# Minibinder design against a Dorea HNH nuclease domain-containing protein

The target is an HNH nuclease domain-containing protein from Dorea, or possibly one domain of it.

Target sequence: MEEAEFPKCRIYLPTARKLQSRNIKIRYKTLRDVSNRFISRKDVRKYIFEQKGKKCYLCGSEKDLQIDHIISVYKGAKEMISCDIINSYGNLMPICRKCNAQKSVEEL

Starting minibinder: QKLSPAVRKAIRKILYELENEDVESPISLDEERRFAEIIMAYARESGDEELIRLYHAAPTSDRAAEELKEHFRRLLAQ

Backbone model:
């Protein structure tokens, strides 16, 4: 089952520096850009859906699946939680579009 | 020693971003990666071991980040 390691979310300069910016808007935009790119990768999606199931972890739907950050990207930027934690295997779950949208509204 | 146009551009772009950590980046993550690869290839080919060291230390060291920016400025002045 664990034949291959979870894909790496590699970050380089200057992105690594901007994730530590004193400006929360820059930290958030930077972390969001990195994270959106990471969860869009085919290898990441394949790994998550194969290992955690190709169904929404909240409602079980198999349609319109996305990947959810359990600790949100915004919280990660606000609290300066490392990209390695935010984009770790343990923080990523399959979620359908409908549940993801509802979750986002409830967290406001 | 003269820098190729590609290496010079990559250094200018990355230096700008390091000098402007509190401003939105004008380059994409893919461009950033390509520029980083160009700079590291240059460092290896030219034997610039200080550049290699500073580039890897700068993410977690303010001192290394300042030294890296100064190193880039010296390279661009050539």
């Amino acid at each position: 089952m664990e034949e291959a390691e979870f894909p790496k979310c590699r970050i380089y300069l200057p992105t690594a520096r901007k994730l530590q910016s004193r400006n929360i808007k820059i930290r958030y935009k930077t972390l969001r850009d990195v994270s959106n790119r990471f969860i869009s990768r085919k290898d990441v999606r394949k790994y998550i859906f194969e290992q955690k199931g190709k169904k929404c972890y909240l409602c079980g739907s198999e349609k319109d699946l996305q990947i959810d950050h359990i600790i949100s990207v915004y919280k990660g930027a606000k609290e300066m939680i490392s990209c390695d934690i935010i984009n770790s295997y343990g923080n990523l779950m399959p979620i359908c579009r409908k549940c993801n949208a509802q979750k986002s509204v409830e967290e406001l | 020693q003269k820098l190729s146009p590609a290496v010079r551009k990559a250094i200018r772009k990355i230096l700008y971003e390091l000098e402007n950590e509190d401003v939105e980046s004008p380059i994409s993550l893919d461009e950033e990666r390509r520029f980083a690869e160009i700079i590291m290839a240059y460092a290896r080919e030219s034997g610039d071991e200080e550049l290699i060291r500073l580039y890897h230390a700068a993410p977690t060291s303010d001192r290394a980040a300042e030294e890296l920016k100064e190193h880039f400025r010296r390279l661009l002045a050539q």

All structures and binding outcomes here are computed predictions, not measurements.

## Binder helices 1 and 3

Trial 1 changes the binder's glutamate 17 to leucine, and the modelled interaction gets weaker. In helix 1, Glu17 lies against the target's Pro14 and Lys18 and forms a salt bridge with the lysine. Leucine keeps only the proline contact, so the lost charge pairing is the likely cost. The starting design remains the current lead.

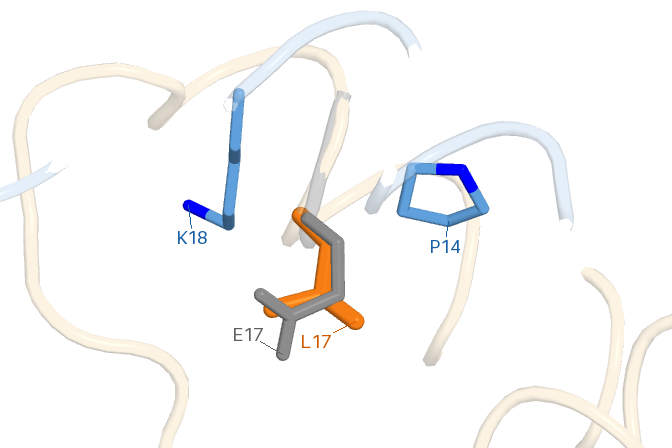
Glutamate 17 to leucine near Pro14 and Lys18, with the old side chain gray, the new one orange and target residues blue. Each close-up shows one of several predicted models, with close polar atoms joined by dashes; the text follows the consensus of the predictions, so the two can differ.

Trial 2, proline 59 to arginine in helix 3, is predicted to boost binding. Both residues rest on the target's Leu13 and Ala16. Proline's backbone hydrogen bond to target Gln20 disappears, but arginine makes one to the backbone of target Ile11. Its long side chain probably helps by covering the nonpolar patch while reaching a polar partner beyond it. This design becomes the current lead.

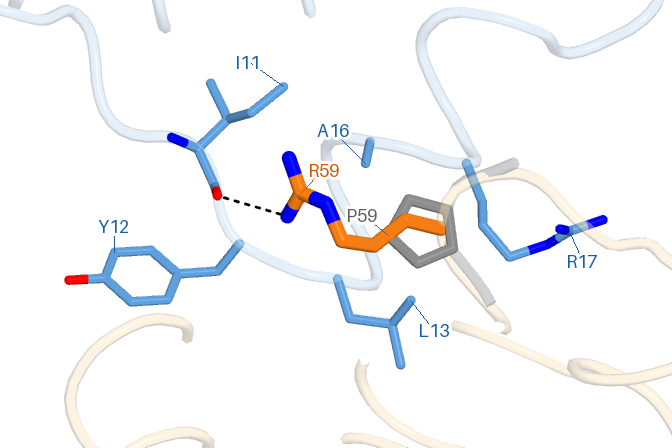
Proline 59 to arginine, with target Ile11, Tyr12, Leu13, Ala16 and Arg17.

## Helix 2 and the loop before it

In trial 3, arginine 33 to glutamate leaves predicted binding about the same. The binder's Arg33, in helix 2, touches the target's Tyr12 and sits near the like charge of target Arg37. Glutamate keeps the tyrosine contact, adds a hydrogen bond to it and forms a salt bridge with Arg37. The contacts do not explain why this apparently better match brings no gain, and the replacement is not kept.

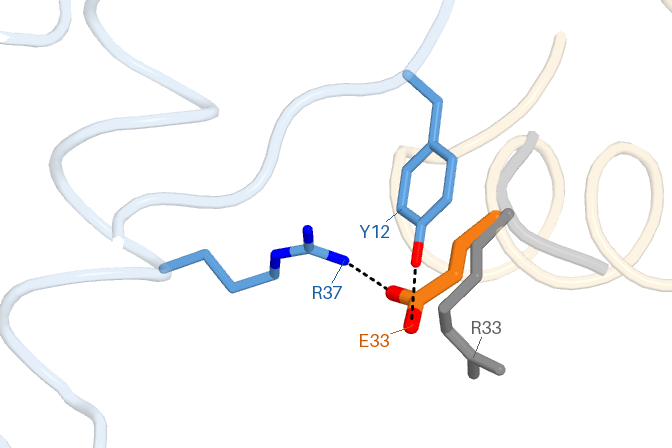
Arginine 33 to glutamate, with target Tyr12 and Arg37.

Trial 4 takes glutamate 24 to proline, and the modelled interaction holds steady. This loop residue trades its contact and salt bridge with the target's Lys29 for a nonpolar contact with target Ile26. Either the exchange is even or neither contact matters much. The current lead keeps Glu24.

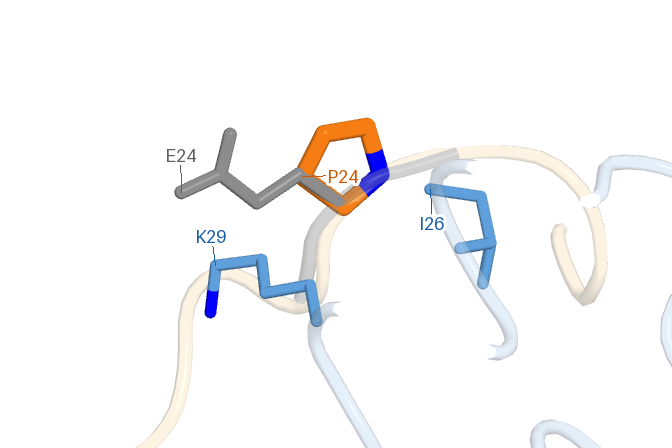
Glutamate 24 to proline, with target Ile26 and Lys29.

With arginine 33 to tyrosine, trial 5 is predicted to bind more weakly. The new ring lies against the target's Tyr12 and Arg37, and the side chain hydrogen bonds to the backbone of target Arg10. Farther away, binder Asn20 loses its backbone hydrogen bond to target Lys18, and binder Glu24 its salt bridge with Lys29. A rigid ring may shift the binder where flexible arginine and glutamate do not. Arg33 stays.

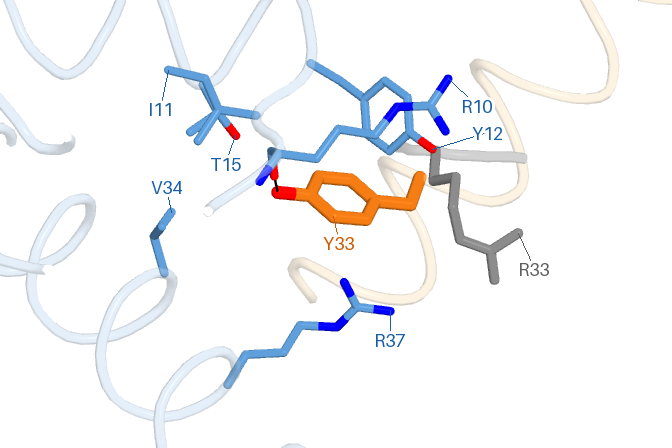
Arginine 33 to tyrosine, with target Arg10, Ile11, Tyr12, Thr15, Val34 and Arg37.

## Helix 1 and the loop after it

Trial 6, leucine 18 to tryptophan in helix 1, is predicted to diminish binding. Leucine meets the target's Leu13, whereas tryptophan leans on target Arg17. The binder's Glu21 loses its contact and salt bridge with that arginine, and binder Asn20 loses its backbone bond to Lys18. The large ring seems to displace useful loop contacts, and it is not carried forward.

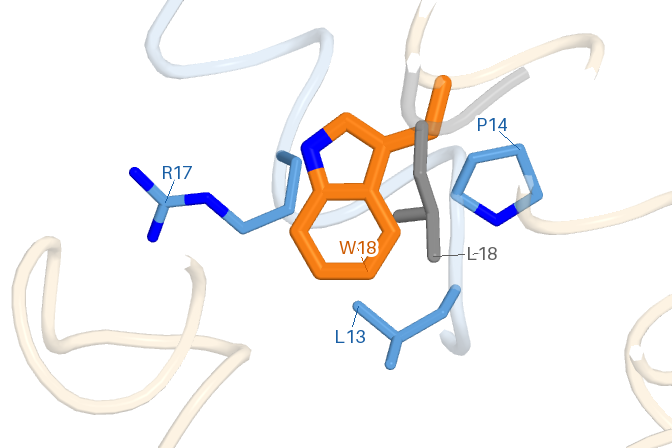
Leucine 18 to tryptophan, with target Leu13, Pro14 and Arg17.

Serine 25 to glutamate, in trial 7, makes no real difference to predicted binding. The loop serine only grazes the target's Lys18, and glutamate finds no lasting partner. Some contacts rearrange along helix 1 and the loop, but position 25 itself appears peripheral. The current lead is unchanged.

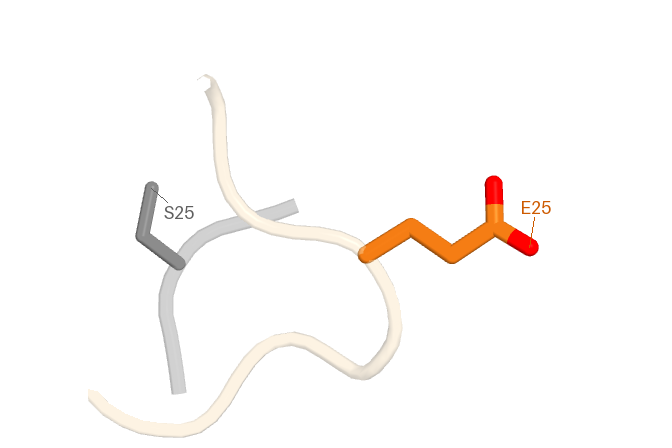
Serine 25 to glutamate, with the old binder laid onto the new pose and no target residue close enough to draw.

## Helix 2 along the target's surface

Trial 8 combines leucine 29 to alanine with glutamate 32 to arginine, and the modelled interaction gets far weaker. In the current lead, Leu29 nestles against the target's Asp33, Val34 and Arg37. Glu32 touches target Tyr12, Pro14 and Thr15, hydrogen bonding to the threonine's side chain and backbone. The variant cannot be placed reliably on the target, so its contacts are unknown. Lost nonpolar bulk or the reversed charge could be responsible, and both replacements are dropped.

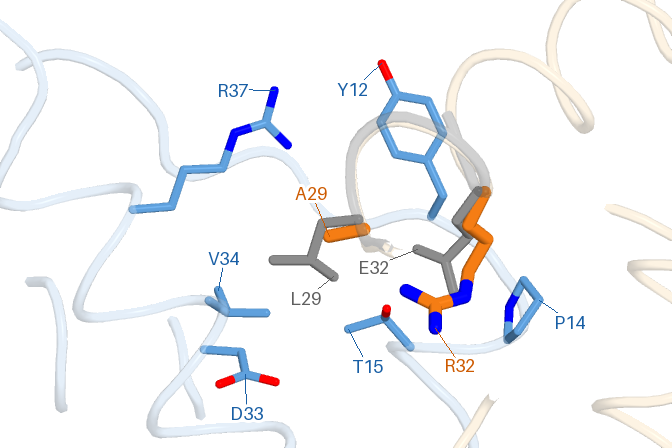
Leucine 29 to alanine and glutamate 32 to arginine, laid onto the earlier design's pose, with target Tyr12, Pro14, Thr15, Asp33, Val34 and Arg37.

Trial 9 pairs leucine 29 to isoleucine with glutamate 37 to aspartate and is predicted to bind more weakly. Isoleucine reaches the same target residues as leucine. The binder's Glu37 just brushes target Tyr12, the shorter aspartate makes no steady contact, and binder Glu32 also comes off that tyrosine. The cause could be isoleucine's different branching or the looser hold on Tyr12. Neither replacement is kept.

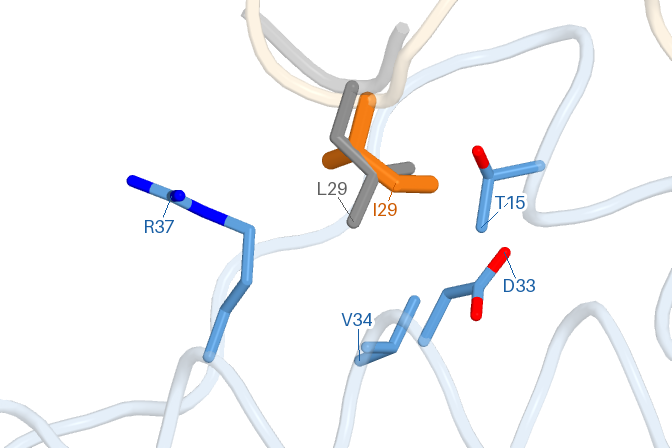
Leucine 29 to isoleucine, with target Thr15, Asp33, Val34 and Arg37.

In trial 10, glutamate 17 to alanine together with glutamate 32 to asparagine is predicted to diminish binding. Like leucine earlier, Ala17 touches the target's Pro14 but gives up the Lys18 salt bridge. Asn32 keeps its contact with Pro14 and a hydrogen bond to Thr15, but no longer reaches Tyr12 or the threonine's backbone. Either loss could account for the result, and the current lead retains both glutamates.

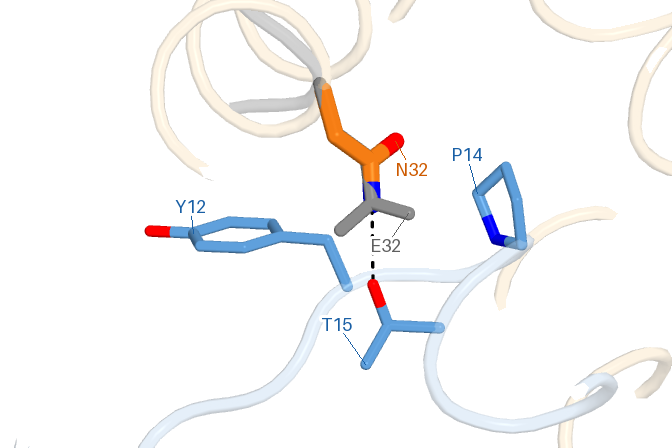
Glutamate 32 to asparagine, with target Tyr12, Pro14 and Thr15.

## Around the target's Tyr12, Leu13 and Arg17

The modelled interaction gets weaker in trial 11, which changes arginine 59 to threonine. Threonine still touches the target's Ala16 but loses Leu13 and the hydrogen bond to the Ile11 backbone. Proline also lacks that bond, which supports the idea that arginine's reach matters here. Arg59 stays.

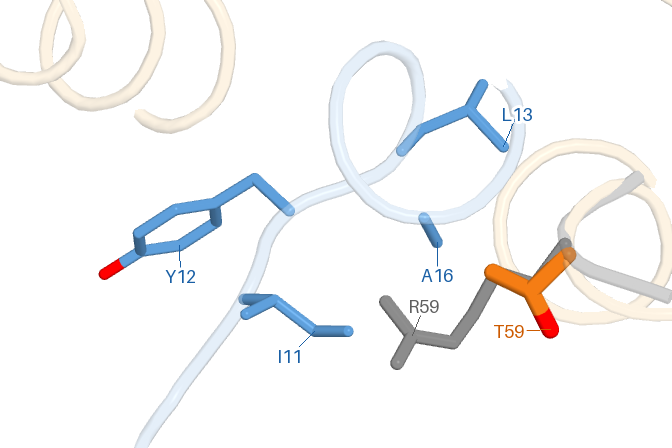
Arginine 59 to threonine, with target Ile11, Tyr12, Leu13 and Ala16.

Trial 12 makes two replacements, alanine 36 to serine and alanine 65 to valine, and is predicted to bind more tightly. Each keeps its target partner: Tyr12 for position 36 in helix 2, and Arg17 for position 65 in helix 4. Elsewhere, binder Glu37 gains a hydrogen bond to Tyr12, and binder Arg59 a backbone hydrogen bond to Gln20. The binder's Arg33 is no longer close to target Arg37, while Glu17 lies less snugly against Lys18 but keeps the salt bridge. These small additions may seat the binder better, though neither can be credited alone. Both enter the current lead.

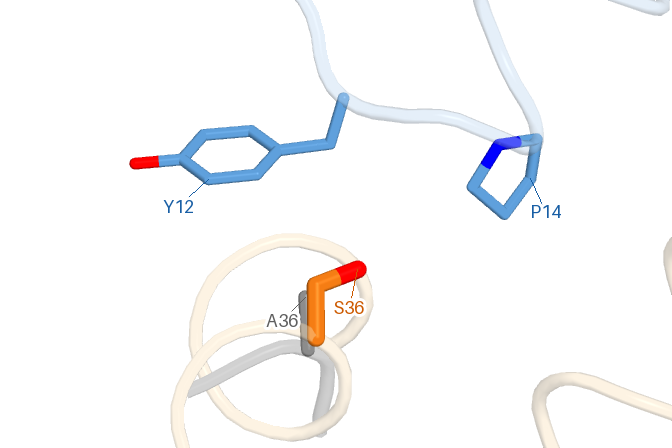
Alanine 36 to serine, with target Tyr12 and Pro14.

For trial 13, glutamate 21 to arginine with leucine 68 to glutamate, the modelled interaction gets much weaker. The loop's Glu21 forms a salt bridge with the target's Arg17 and a backbone hydrogen bond to target Ser21, while Leu68 in helix 4 has only a glancing contact with target Leu13. No trustworthy bound arrangement emerges for the variant. Arginine facing Arg17 may be repelled, or a charge at 68 may disturb the binder's own core. Both replacements are discarded.

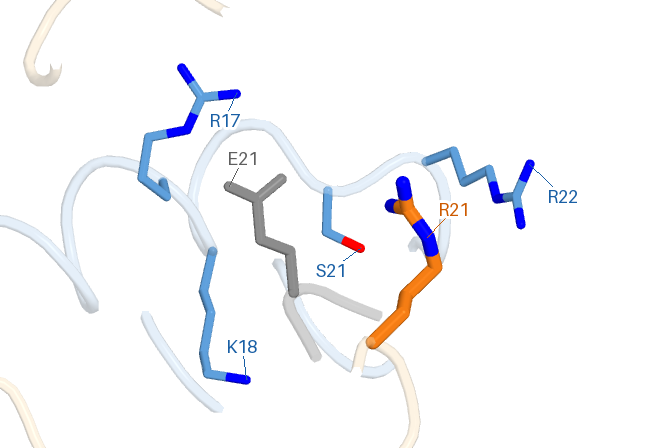
Glutamate 21 to arginine, laid onto the earlier design's pose, with target Arg17, Lys18, Ser21 and Arg22.

## The binder loop and the Tyr12–Leu13 patch

Trial 14 joins valine 23 to lysine with glutamate 24 to proline, and predicted binding is essentially unchanged. Position 23 hydrogen bonds to the target's Lys18 through its own backbone, which lysine does as well as valine. Pro24 again exchanges target Lys29 for Ile26. The current lead stands.

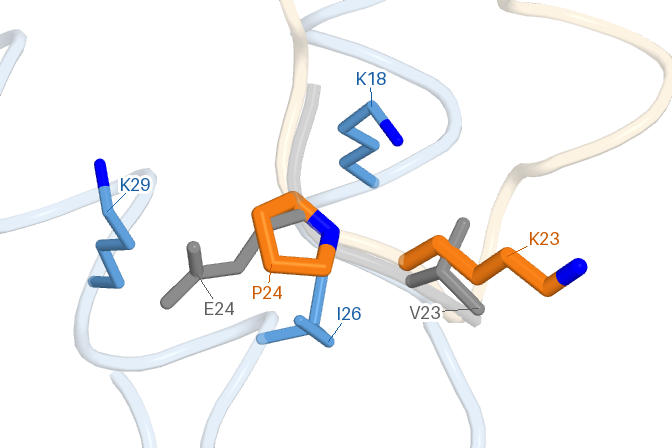
Valine 23 to lysine and glutamate 24 to proline, with target Lys18, Ile26 and Lys29.

Glutamate 24 to proline plus arginine 33 to glutamate, trial 15, leaves the modelled interaction about as strong as before. Proline moves from the target's Lys29 to Ile26, and Glu33 stays on Tyr12 while pairing with target Arg37. Binder Glu37 settles against Tyr12, but binder Glu21 loses its backbone bond to Ser21. These replacements, each neutral alone, are also neutral together and are not adopted.

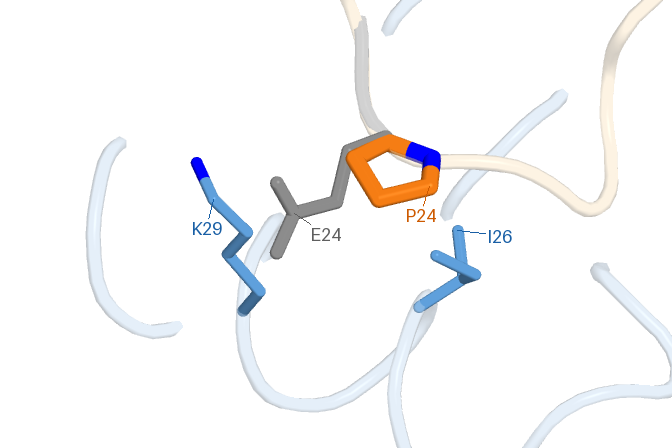
Glutamate 24 to proline, with target Ile26 and Lys29.

Trial 16, serine 36 to tryptophan, is predicted to diminish binding sharply. Serine touches only the target's Tyr12, while tryptophan spreads over Tyr12, Leu13 and Pro14. The binder's loop, however, loses hydrogen bonds from Asn20 to target Lys18, from Glu21 to target Ser21 and from Asp22 to the backbone of target Arg22. In a space that suits alanine or serine, the ring probably acts as a wedge and tilts the binder. Ser36 stays.

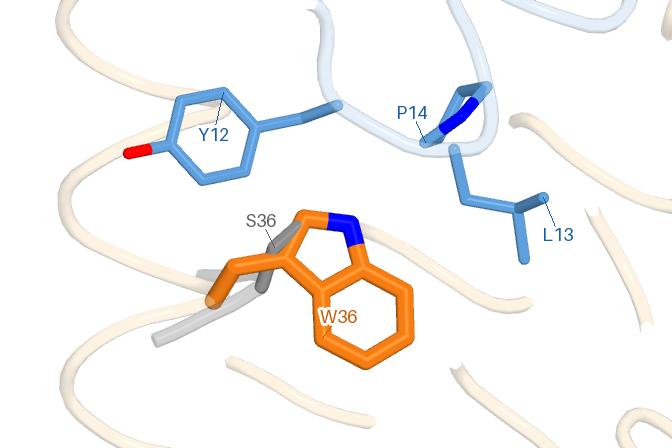
Serine 36 to tryptophan, with target Tyr12, Leu13 and Pro14.

Trial 17 couples valine 23 to lysine with tyrosine 55 to leucine, and the modelled interaction scarcely changes. Lys23 preserves the backbone bond to the target's Lys18. In helix 3, Tyr55 rests on target Leu13, which leucine hardly reaches. Binder Glu32 also loosens against Thr15, and binder Arg59 leaves Ala16. The contacts do not show why these losses cost so little. Neither replacement is carried forward.

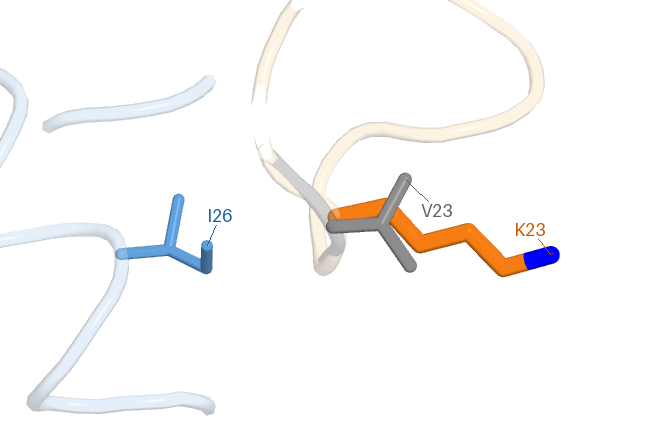
Valine 23 to lysine, with target Ile26.

Trial 18 applies arginine 33 to glutamate alone to the current lead, and predicted binding stays level. Glutamate keeps the contact with the target's Tyr12 and adds the salt bridge to target Arg37, while binder Glu37 comes to rest on the tyrosine. Once more the extra charge pair brings no evident benefit, so Arg33 remains.

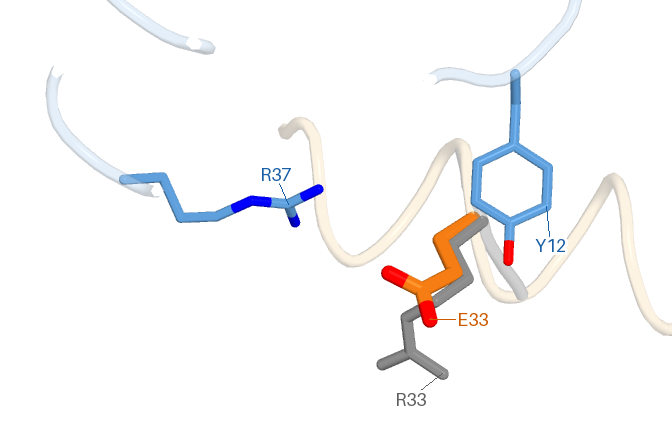
Arginine 33 to glutamate, with target Tyr12 and Arg37.

## The whole interface

The best design comes from trial 12 and carries proline 59 to arginine, alanine 36 to serine and alanine 65 to valine. It is predicted to bind far more tightly than the starting design, and its interface is modelled with confidence.

Final minibinder: QKLSPAVRKAIRKILYELENEDVESPISLDEERRFSEIIMAYARESGDEELIRLYHAARTSDRAVEELKEHFRRLLAQ

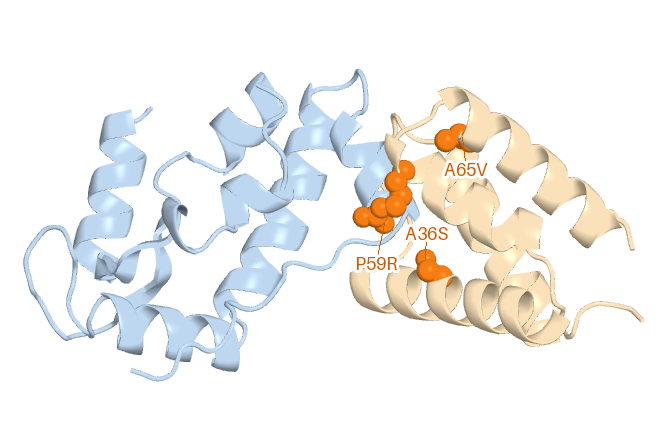
The final complex, with the target pale blue, the binder pale orange and the side chains that differ from the start as orange spheres.

The predictions favor a binder that covers the target's Tyr12, Leu13 and Pro14 while meeting its basic residues with acidic ones. The clearest preferences are for Glu17 opposite target Lys18, leucine at 18 against target Leu13, and a long arginine at 59 that reaches the Ile11 backbone. Paired replacements suggest, less directly, keeping Glu21 opposite target Arg17, Leu29 against Val34 and Glu32 on Thr15. They also favor serine at 36 together with valine at 65. Asp22, Asp30 and Asp62 form further modelled salt bridges, with target Arg22, Arg37 and Arg17 respectively, but are untested.

Positions 23, 24, 25 and 55 tolerate the replacements tried, and position 33 accepts either arginine or glutamate, so an added salt bridge does not guarantee a predicted gain. The predictions disfavor removing the acid at 17 and, with the caveat that each is tested in a pair, reversing the charge at 21 or 32. They also disfavor bulky aromatics at 18, 33 and 36, each of which makes new local contacts while the binder's loop loses some of its hold on the target.